Antibody variants against a DUF433 domain-containing protein

The target was a DUF433 domain-containing protein: MKNQQLLERIVLNPKVLAGKPTIKGTRLSVEYILNLLGHGASFTEIIEEYEGLTSEDIQACILFASKSLSNTTFMPLLVENT

The starting antibody Fv, with its heavy (H:) and light (L:) chains each numbered sequentially, was: VH: QVQLQESGPGLVKPSQTLSLTCSFSGFSPKKKRIGIGWIRQPSGKGLEWLAHINPFSIESYNPSLKSRLTISKDTSKNQVSLKITSVTAADTAVYFCAHVNKQKLYFDYWGQGTLVTVSS VL: DIQMTQSTSSLSASVGDRVTITCRASQSISGNLNWYQQKPGKAVKLLIYYADELQSGVPSRFSGSGSGTDYTLTISSLQQEDFATYFCQQMDQYSSTFGQGTKLEIK

A model of the two together, with the target as the first chain:
């Protein structure tokens, strides 16, 4: 129930960023938000910077990525010869 | 009122490193982080995006120039710098800095530009 | 990378004319398109964002349209102060590309 409600915050709109997954009502892509987190930005810092953004929006990005990875082969991330 | 001002050497010799500084002021005190982009315009030509640094210090570069460009931010001085290595006459241009709005994806405030000439 | 082309480099028109400036992207940018005005001696000014959204403080005679690869800026009734060079730009979180510019000359 909560996960379904969070995922509804993520949209694919062909008119926004060529249909990249974005936070509803914004031009902030899921990929961009995850990139900020990966560079060490906190939820608080991101919310301070982007007016109208909520912690639930950021949580939605993380959840969307988690669900996307569940259907993805990880071969491109790691190739070991031994 | 938001203000951006470019400063640079005016004249640089070929093969040297061009260093530019963008000083900014007038943003709301609540706006803790400022993103800045650099754009240049050779005489009689169009605008060419060079680089930008976002509010979280993530750097992005024009791929055709990336090996020669370094952008950096000094938050304590409200300054963003751009360095261009190994300059040639092709780097002669007016250089602008502009505020990057990463939420809406545009440059909303621009400096007046500073002319840099690469000449012996 | 995305190339932006403004096929017309210079355009002449009279005060009161309807003027249209075009911009083409090398691939679909889905409305990630801005328009800027440059006048000699003045800071560059944002006019239009998201292809058709008017920036605050910009006169309503300016409008934008387009989708996919083809975009236009329209000035519905040209004024003396509209003499300038106009640039289109695509922009995303990591990159930006400008068109070559269209100089609008008033007869």
């Amino acid at each position: 129930m909560k996960n379904q409600q969070l995922l509804e915050r993520i949209v694919l709109n062909p008119k926004v960023l060529a249909g990249k997954p974005t936070i509803k009502g914004t031009r902030l892509s899921v990929e961009y938000i995850l990139n900020l987190l990966g560079h060490g930005a906190s939820f608080t810092e991101i919310i301070e910077e982007y007016e109208g953004l909520t912690s639930e929006d950021i949580q939605a990005c993380i959840l969307f990525a988690s669900k996307s990875l569940s259907n993805t082969t990880f071969m491109p991330l790691l190739v070991e010869n031994t | 009122q938001v203000q951006l001002q470019e400063s640079g050497p005016g004249l640089v010799k070929p093969s040297q490193t061009l260093s530019l500084t963008c000083s900014f002021s007038g943003f709301s005190p609540k706006k803790k982080r400022i993103g800045i982009g650099w754009i240049r315009q050779p005489s009689g030509k169009g605008l060419e995006w060079l680089a930008h640094i976002n509010p979280f210090s993530i750097e992005s570069y024009n791929p055709s120039l990336k090996s020669r460009l370094t952008i950096s931010k000094d938050t304590s001085k409200n300054q963003v710098s751009l360095k261009i290595t190994s300059v040639t006459a092709a780097d002669t241009a007016v250089y602008f800095c502009a505020h990057v709005n990463k939420q809406k994806l545009y440059f909303d405030y621009w400096g007046q530009g500073t002319l840099v000439t690469v000449s012996s | 990378d995305i190339q932006m082309t403004q096929s017309t480099s210079s355009l002449s028109a009279s005060v009161g004319d309807r003027v249209t400036i075009t911009c083409r992207a090398s691939q679909s940018i889905s409305g990630n398109l801005n328009w800027y005005q440059q006048k000699p001696g003045k800071a560059v000014k944002l006019l239009i964002y998201y292809a058709d959204e008017l920036q605050s403080g910009v006169p309503s005679r300016f409008s934008g349209s387009g989708s996919g690869t083809d975009y236009t800026l329209t000035i519905s009734s040209l004024q003396q102060e509209d003499f300038a060079t106009y640039f289109c730009q695509q922009m995303d979180q990591y990159s930006s590309t400008f068109g070559q510019g269209t100089k609008l000359e008033i007869k």

All structures and binding changes described here were computed, and none was checked by measurement.

1. The first step was L:Y94N, in CDR-L3. L:Tyr94 lay against Glu31 and Tyr32 on a target helix and hydrogen-bonded to Glu31 and Asn35. On a quick pass, the edit seemed neutral for predicted binding. The asparagine only grazed Glu31, and H:Gln103 lost its hydrogen bond to the backbone of target Glu51. The tyrosine's contacts apparently mattered less than their appearance suggested. The starting design remained the baseline.

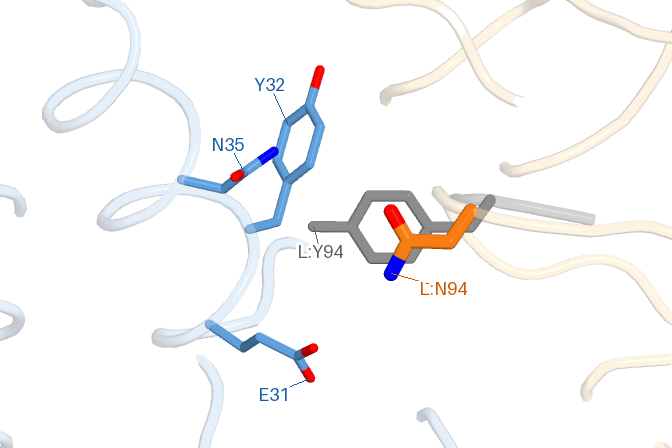
Close-up of L:Y94N, with the old side chain in gray, the new one in orange, and target Glu31, Tyr32 and Asn35 in blue. Each close-up shows one of several predicted models, with close polar atoms joined by dashes; some don't hold up in repeat predictions, and the text doesn't count them.

2. L:Y94Q replaced the same tyrosine, beside target Glu31, Tyr32 and Asn35, with a longer amide. In its presence, modelled binding appeared unaffected, and the baseline stood. Glutamine also scarcely reached Glu31, while H:Gln103 picked up a contact with target Leu28. With both amides tolerated, an aromatic ring seemed dispensable here.

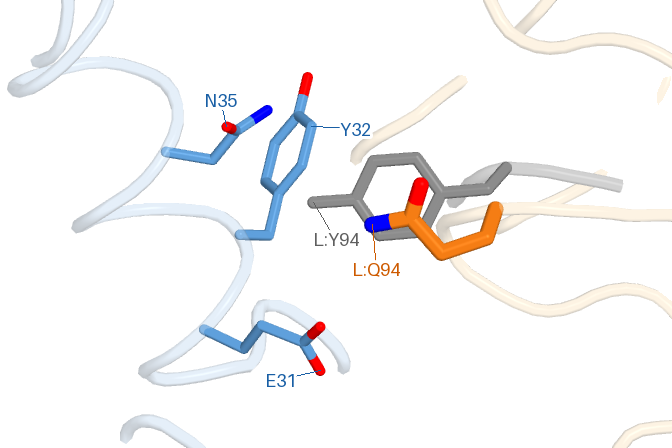
L:Y94Q beside target Glu31, Tyr32 and Asn35.

3. H:I58S put a small polar residue into CDR-H2, where H:Ile58 had rested on the target's helical Leu36 and His39. For predicted binding, the edit was harmful, and it was dropped. The variant could not be placed on the target reliably, so there were no new contacts to read. Serine probably left uncovered a nonpolar surface that isoleucine had shielded from water.

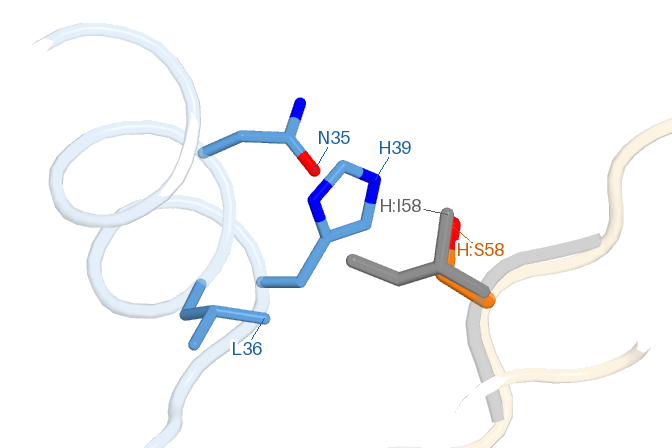
H:I58S with target Asn35, Leu36 and His39.

4. H:F56R changed a nearby CDR-H2 residue. The ring of H:Phe56 sat among target Leu36, Ala41, Glu45, Ile46, Glu49 and Tyr50. With arginine in place, computed binding was far weaker than for the baseline, and no dependable pose emerged. The glutamates might seem to invite a positive charge, but the site is largely lined with nonpolar groups, and burying a guanidinium among them would likely be costly.

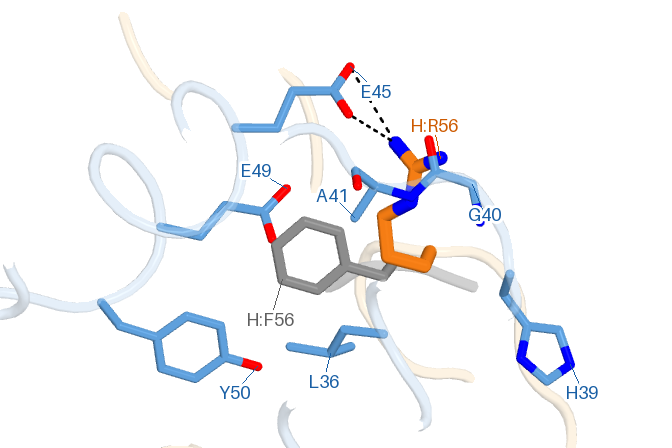
H:F56R among target Leu36, His39, Ala41, Glu45, Glu49 and Tyr50.

5. H:F56T exchanged that ring, in its pocket around target Leu36, Ile46 and Tyr50, for a small uncharged side chain. Relative to the baseline, it made the predicted interaction weaker, so phenylalanine stayed. The binding geometry was again uncertain. Threonine is presumably too short to fill the space, which suggested that avoiding a charge was not enough.

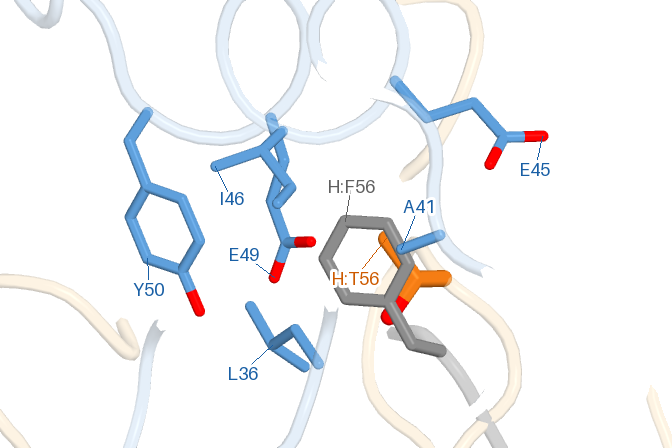
H:F56T with target Leu36, Ala41, Glu45, Ile46, Glu49 and Tyr50.

6. L:S30G removed a side chain from CDR-L1. L:Ser30 had hydrogen-bonded to the backbone of Pro14 and leaned on Lys15, both in a target loop. The variant's predicted affinity was higher, and it became the baseline. Glycine only brushed the target from Pro14 to Ala18 and at Arg27, so direct contacts did not explain the gain. Its small size or backbone freedom may have let the two loops settle together more comfortably.

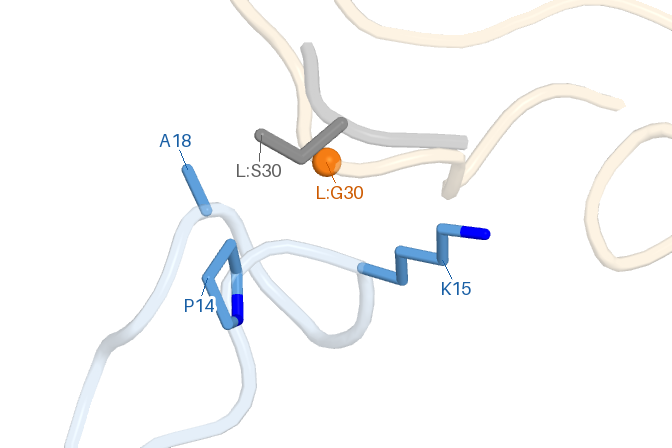
L:S30G facing target Pro14, Lys15 and Ala18.

7. H:F56Y added a hydroxyl to the ring enclosed by target Leu36, Ala41, Ile46 and their neighbours. The short reading of the prediction was that it hurt binding severely, and it was not kept. No trustworthy model of the complex resulted. My inference is that the pocket had no room at the tip of the ring, or no partner for a buried hydroxyl.

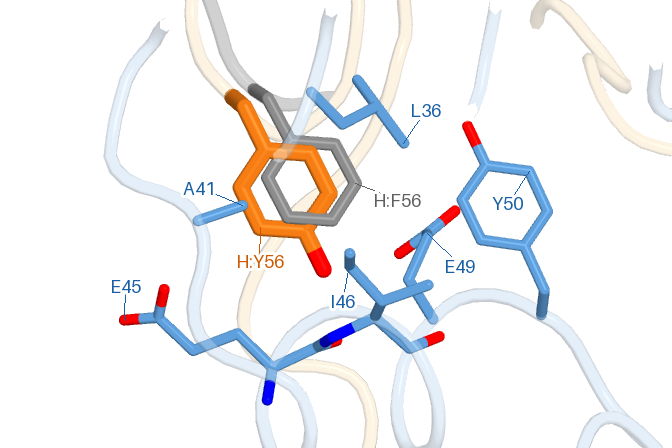
H:F56Y surrounded by target Leu36, Ala41, Glu45, Ile46, Glu49 and Tyr50.

8. L:Q93H altered CDR-L3, where L:Gln93 now hydrogen-bonded to the backbone of target Arg27 and touched Tyr32. In the presence of histidine, predicted binding appeared unchanged, and glutamine was retained. Histidine preserved both interactions and added contact with target Leu28. An imidazole can often stand in for an amide as a hydrogen-bonding group, which probably made this an even trade.

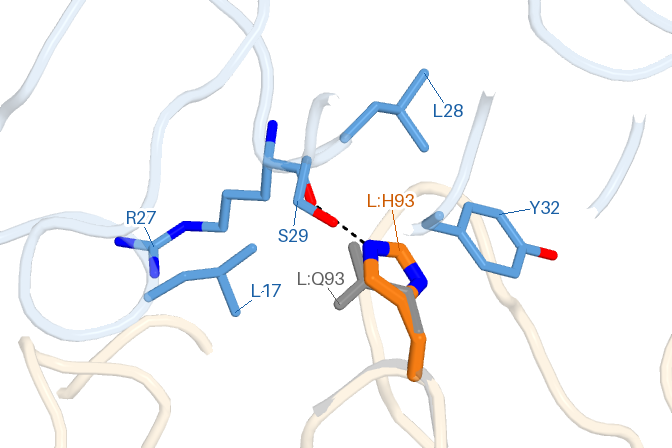
L:Q93H near target Leu17, Arg27, Leu28, Ser29 and Tyr32.

9. L:S28Y placed a large ring at the edge of the interface, where L:Ser28 of CDR-L1 had only skimmed target Ala18. For computed binding, the edit was inconsequential, and it was not carried forward. The tyrosine lay on Ala18 and hydrogen-bonded to the Pro14 backbone, and H:Arg33 gained a salt bridge to target Glu49. Such peripheral contacts may only just repay the cost of displacing water and immobilizing a side chain.

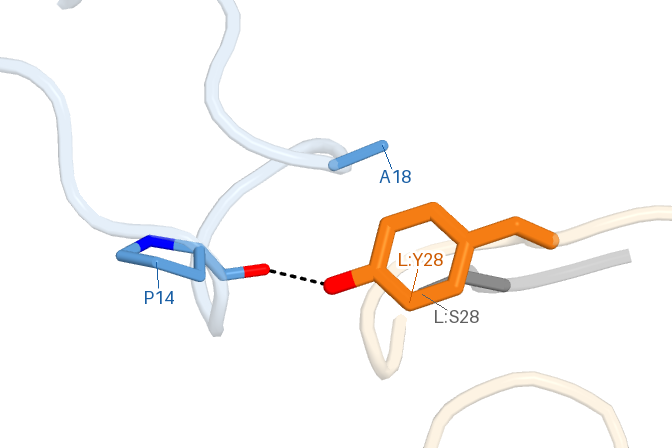
L:S28Y next to target Pro14 and Ala18.

10. L:G31I introduced a branched side chain into CDR-L1, where L:Gly31 had made glancing contact with target Lys15 and Arg27. With isoleucine in place, expected binding was weaker than for the baseline, so glycine stayed. Yet the new residue pressed against Lys15 and formed a main-chain hydrogen bond with it. H:Arg33 also paired with target Glu49, and H:Lys102 reached target Tyr32. These gains did not account for the result; strain in a loop better suited to glycine is one possibility.

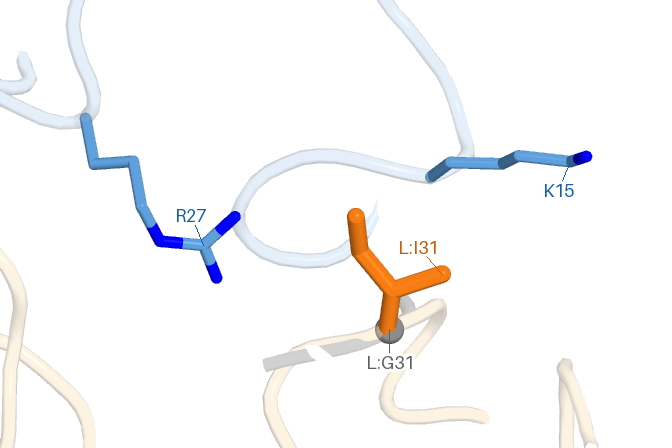
L:G31I with target Lys15 and Arg27.

11. H:F56V put a small, purely aliphatic residue where the phenyl ring met target Leu36, Ile46, Tyr50 and the rest of the pocket. Relative to the baseline, it made the modelled interaction far weaker and was discarded. Its position on the target was unresolved. Hydrophobicity alone seemed insufficient, and all the replacements pointed to a need for phenylalanine's size and shape. Why threonine cost less than valine remained unclear.

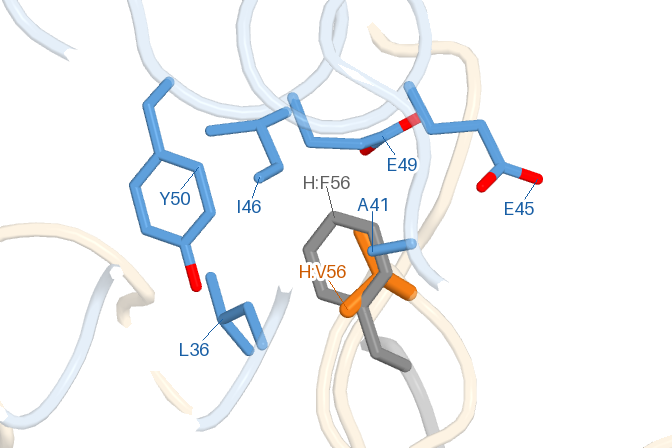
H:F56V among target Leu36, Ala41, Glu45, Ile46, Glu49 and Tyr50.

12. L:G30Y replaced the glycine adopted in step 6, which lightly touched the target's Pro14 to Ala18 loop and Arg27. This variant's predicted affinity was lower than the baseline's, and glycine was kept. Tyrosine spread across Pro14, Lys15, Val16 and Ala18, but H:Gln103 lost its bond to the target Glu51 backbone and L:Tyr94 came away from target Tyr32. Bulk here may have shifted the whole Fv, consistent with glycine outranking both serine and tyrosine.

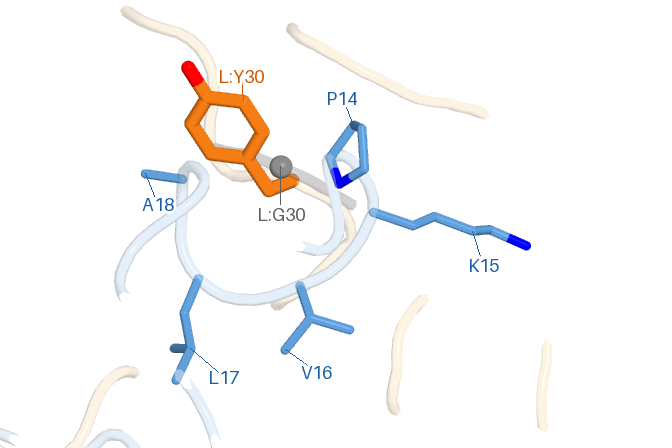
L:G30Y against target Pro14, Lys15, Val16, Leu17 and Ala18.

13. H:K102I removed a charge from CDR-H3, where H:Lys102 had lain against target Tyr50. In brief, the edit was predicted to help binding greatly, and it joined L:S30G in the baseline. Isoleucine contacted both Tyr32 and Tyr50 of the target. In CDR-H1, H:Lys32 settled against target Glu48, while H:Arg33 gained packing and a salt bridge with Glu49. A nonpolar side chain probably suited the aromatic surface better than an ammonium group that needs hydration, and the closer fit of CDR-H1 may have contributed.

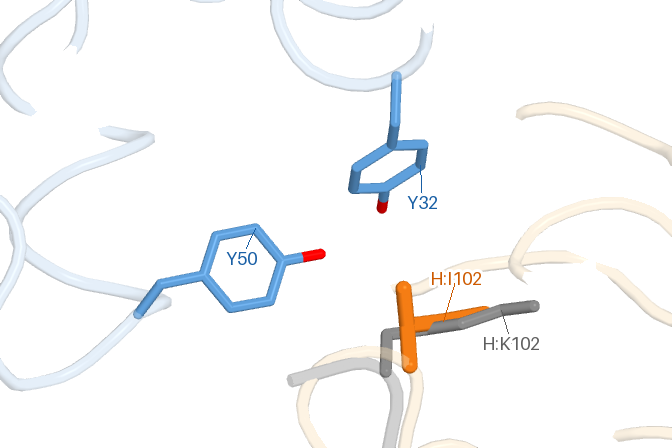
H:K102I with target Tyr32 and Tyr50.

14. H:R33E reversed a charge in CDR-H1. H:Arg33 had run along target Glu45 and Glu49, forming salt bridges with Glu48 and Glu49. In the presence of glutamate, computed binding appeared diminished, and the baseline held. The new side chain hardly met Glu49, and H:Lys32 lost both its packing and its salt bridge with Glu48, although H:Lys31 gained a hydrogen bond to the Glu49 backbone. Repulsion from this acidic helix was the likely cause.

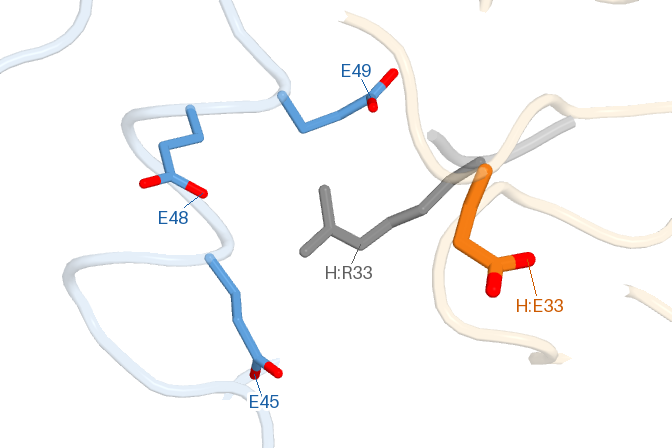
H:R33E facing target Glu45, Glu48 and Glu49.

15. L:Q93H came up again, now alongside H:Ile102. Here L:Gln93 hydrogen-bonded to target Ser29 as well as the Arg27 backbone, and still touched Tyr32. For predicted binding, the edit made no real difference and was left out. Histidine kept the Arg27 and Tyr32 interactions and traded the Ser29 bond for contact with Leu28. What the two side chains shared seemed to be enough in either background.

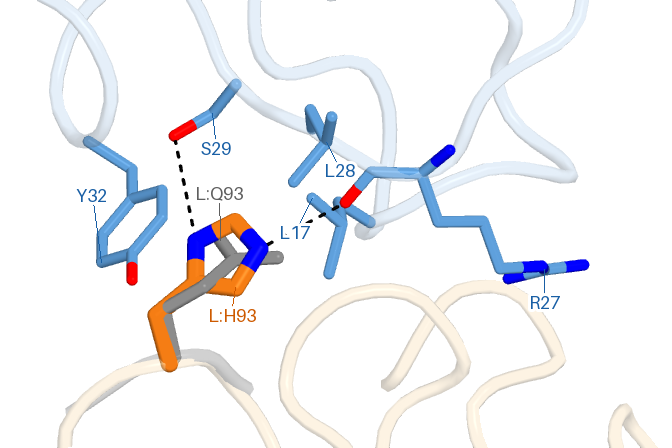
L:Q93H with target Leu17, Arg27, Leu28, Ser29 and Tyr32.

16. H:I102Y substituted an aromatic ring for the isoleucine resting on target Tyr32 and Tyr50. With tyrosine in place, modelled binding was stronger, and this variant became the baseline. Its partners were the same two residues, so the gain presumably came from the quality of the fit. A broad, flat ring can cover aromatic neighbours more fully, which would agree with the order seen here: tyrosine, then isoleucine, then lysine.

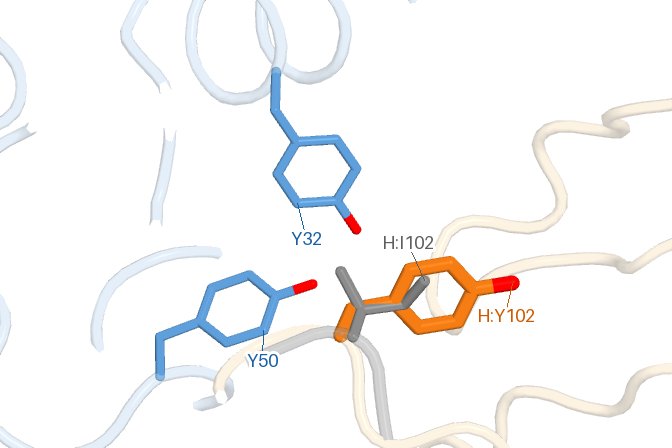
H:I102Y beside target Tyr32 and Tyr50.

17. H:I58L moved the branch point of the side chain that covered target Leu36 and His39. Relative to the baseline, it made the predicted interaction neither stronger nor weaker, and isoleucine stayed. Leucine covered the same residues, while L:Gln93 lost its bond to target Ser29 and L:Tyr94 its contact with target Asn35. Taken with the serine result, this suggested that nonpolar bulk mattered more than exact shape.

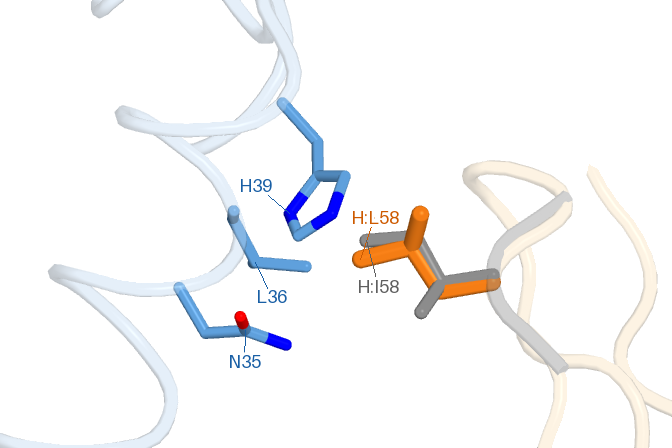
H:I58L near target Asn35, Leu36 and His39.

The best design was that of step 16, which differed from the start by L:S30G + H:K102Y. It was predicted to bind far better than the starting Fv, and its interface was modelled with confidence.

Its sequence was: VH: QVQLQESGPGLVKPSQTLSLTCSFSGFSPKKKRIGIGWIRQPSGKGLEWLAHINPFSIESYNPSLKSRLTISKDTSKNQVSLKITSVTAADTAVYFCAHVNYQKLYFDYWGQGTLVTVSS VL: DIQMTQSTSSLSASVGDRVTITCRASQSIGGNLNWYQQKPGKAVKLLIYYADELQSGVPSRFSGSGSGTDYTLTISSLQQEDFATYFCQQMDQYSSTFGQGTKLEIK

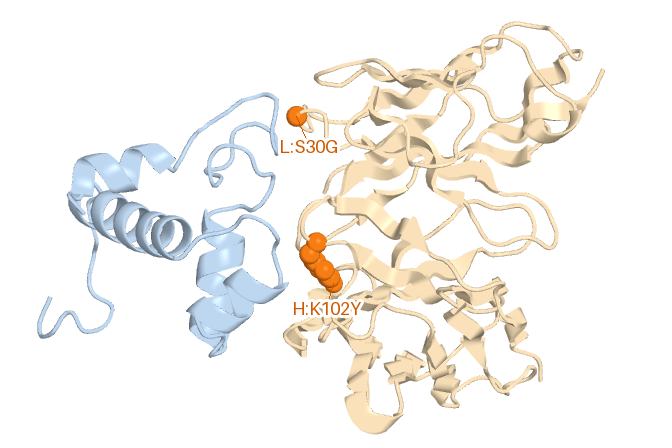
The whole final complex, with the target in pale blue, the binder in pale orange, and the side chains that differ from the start as orange spheres.

Against this target, the predictions favored a heavy chain that covered the nonpolar surface on and beside the helices. H:Phe56 was the most demanding position tested: its pocket around target Leu36, Ile46 and Tyr50 preferred a plain phenyl ring to charged, smaller or hydroxylated replacements. H:102, against target Tyr32 and Tyr50, did best with a large uncharged side chain, especially tyrosine. H:58 accepted either isoleucine or leucine over target Leu36 and His39. Next to this core, the target's Glu45, Glu48 and Glu49 favored a basic CDR-H1, with H:Arg33 and H:Lys32 supplying salt bridges, although only the arginine was varied.

In the light chain, the predictions favored glycine at L:30 and L:31, opposite the target loop around Lys15, while L:28, L:93 and L:94 tolerated the replacements tried. The things to avoid were losing the phenylalanine at H:56, a small polar residue at H:58, lysine at H:102, an acid at H:33, and bulk at L:30 or L:31, where larger side chains touched more of the target yet lowered predicted binding.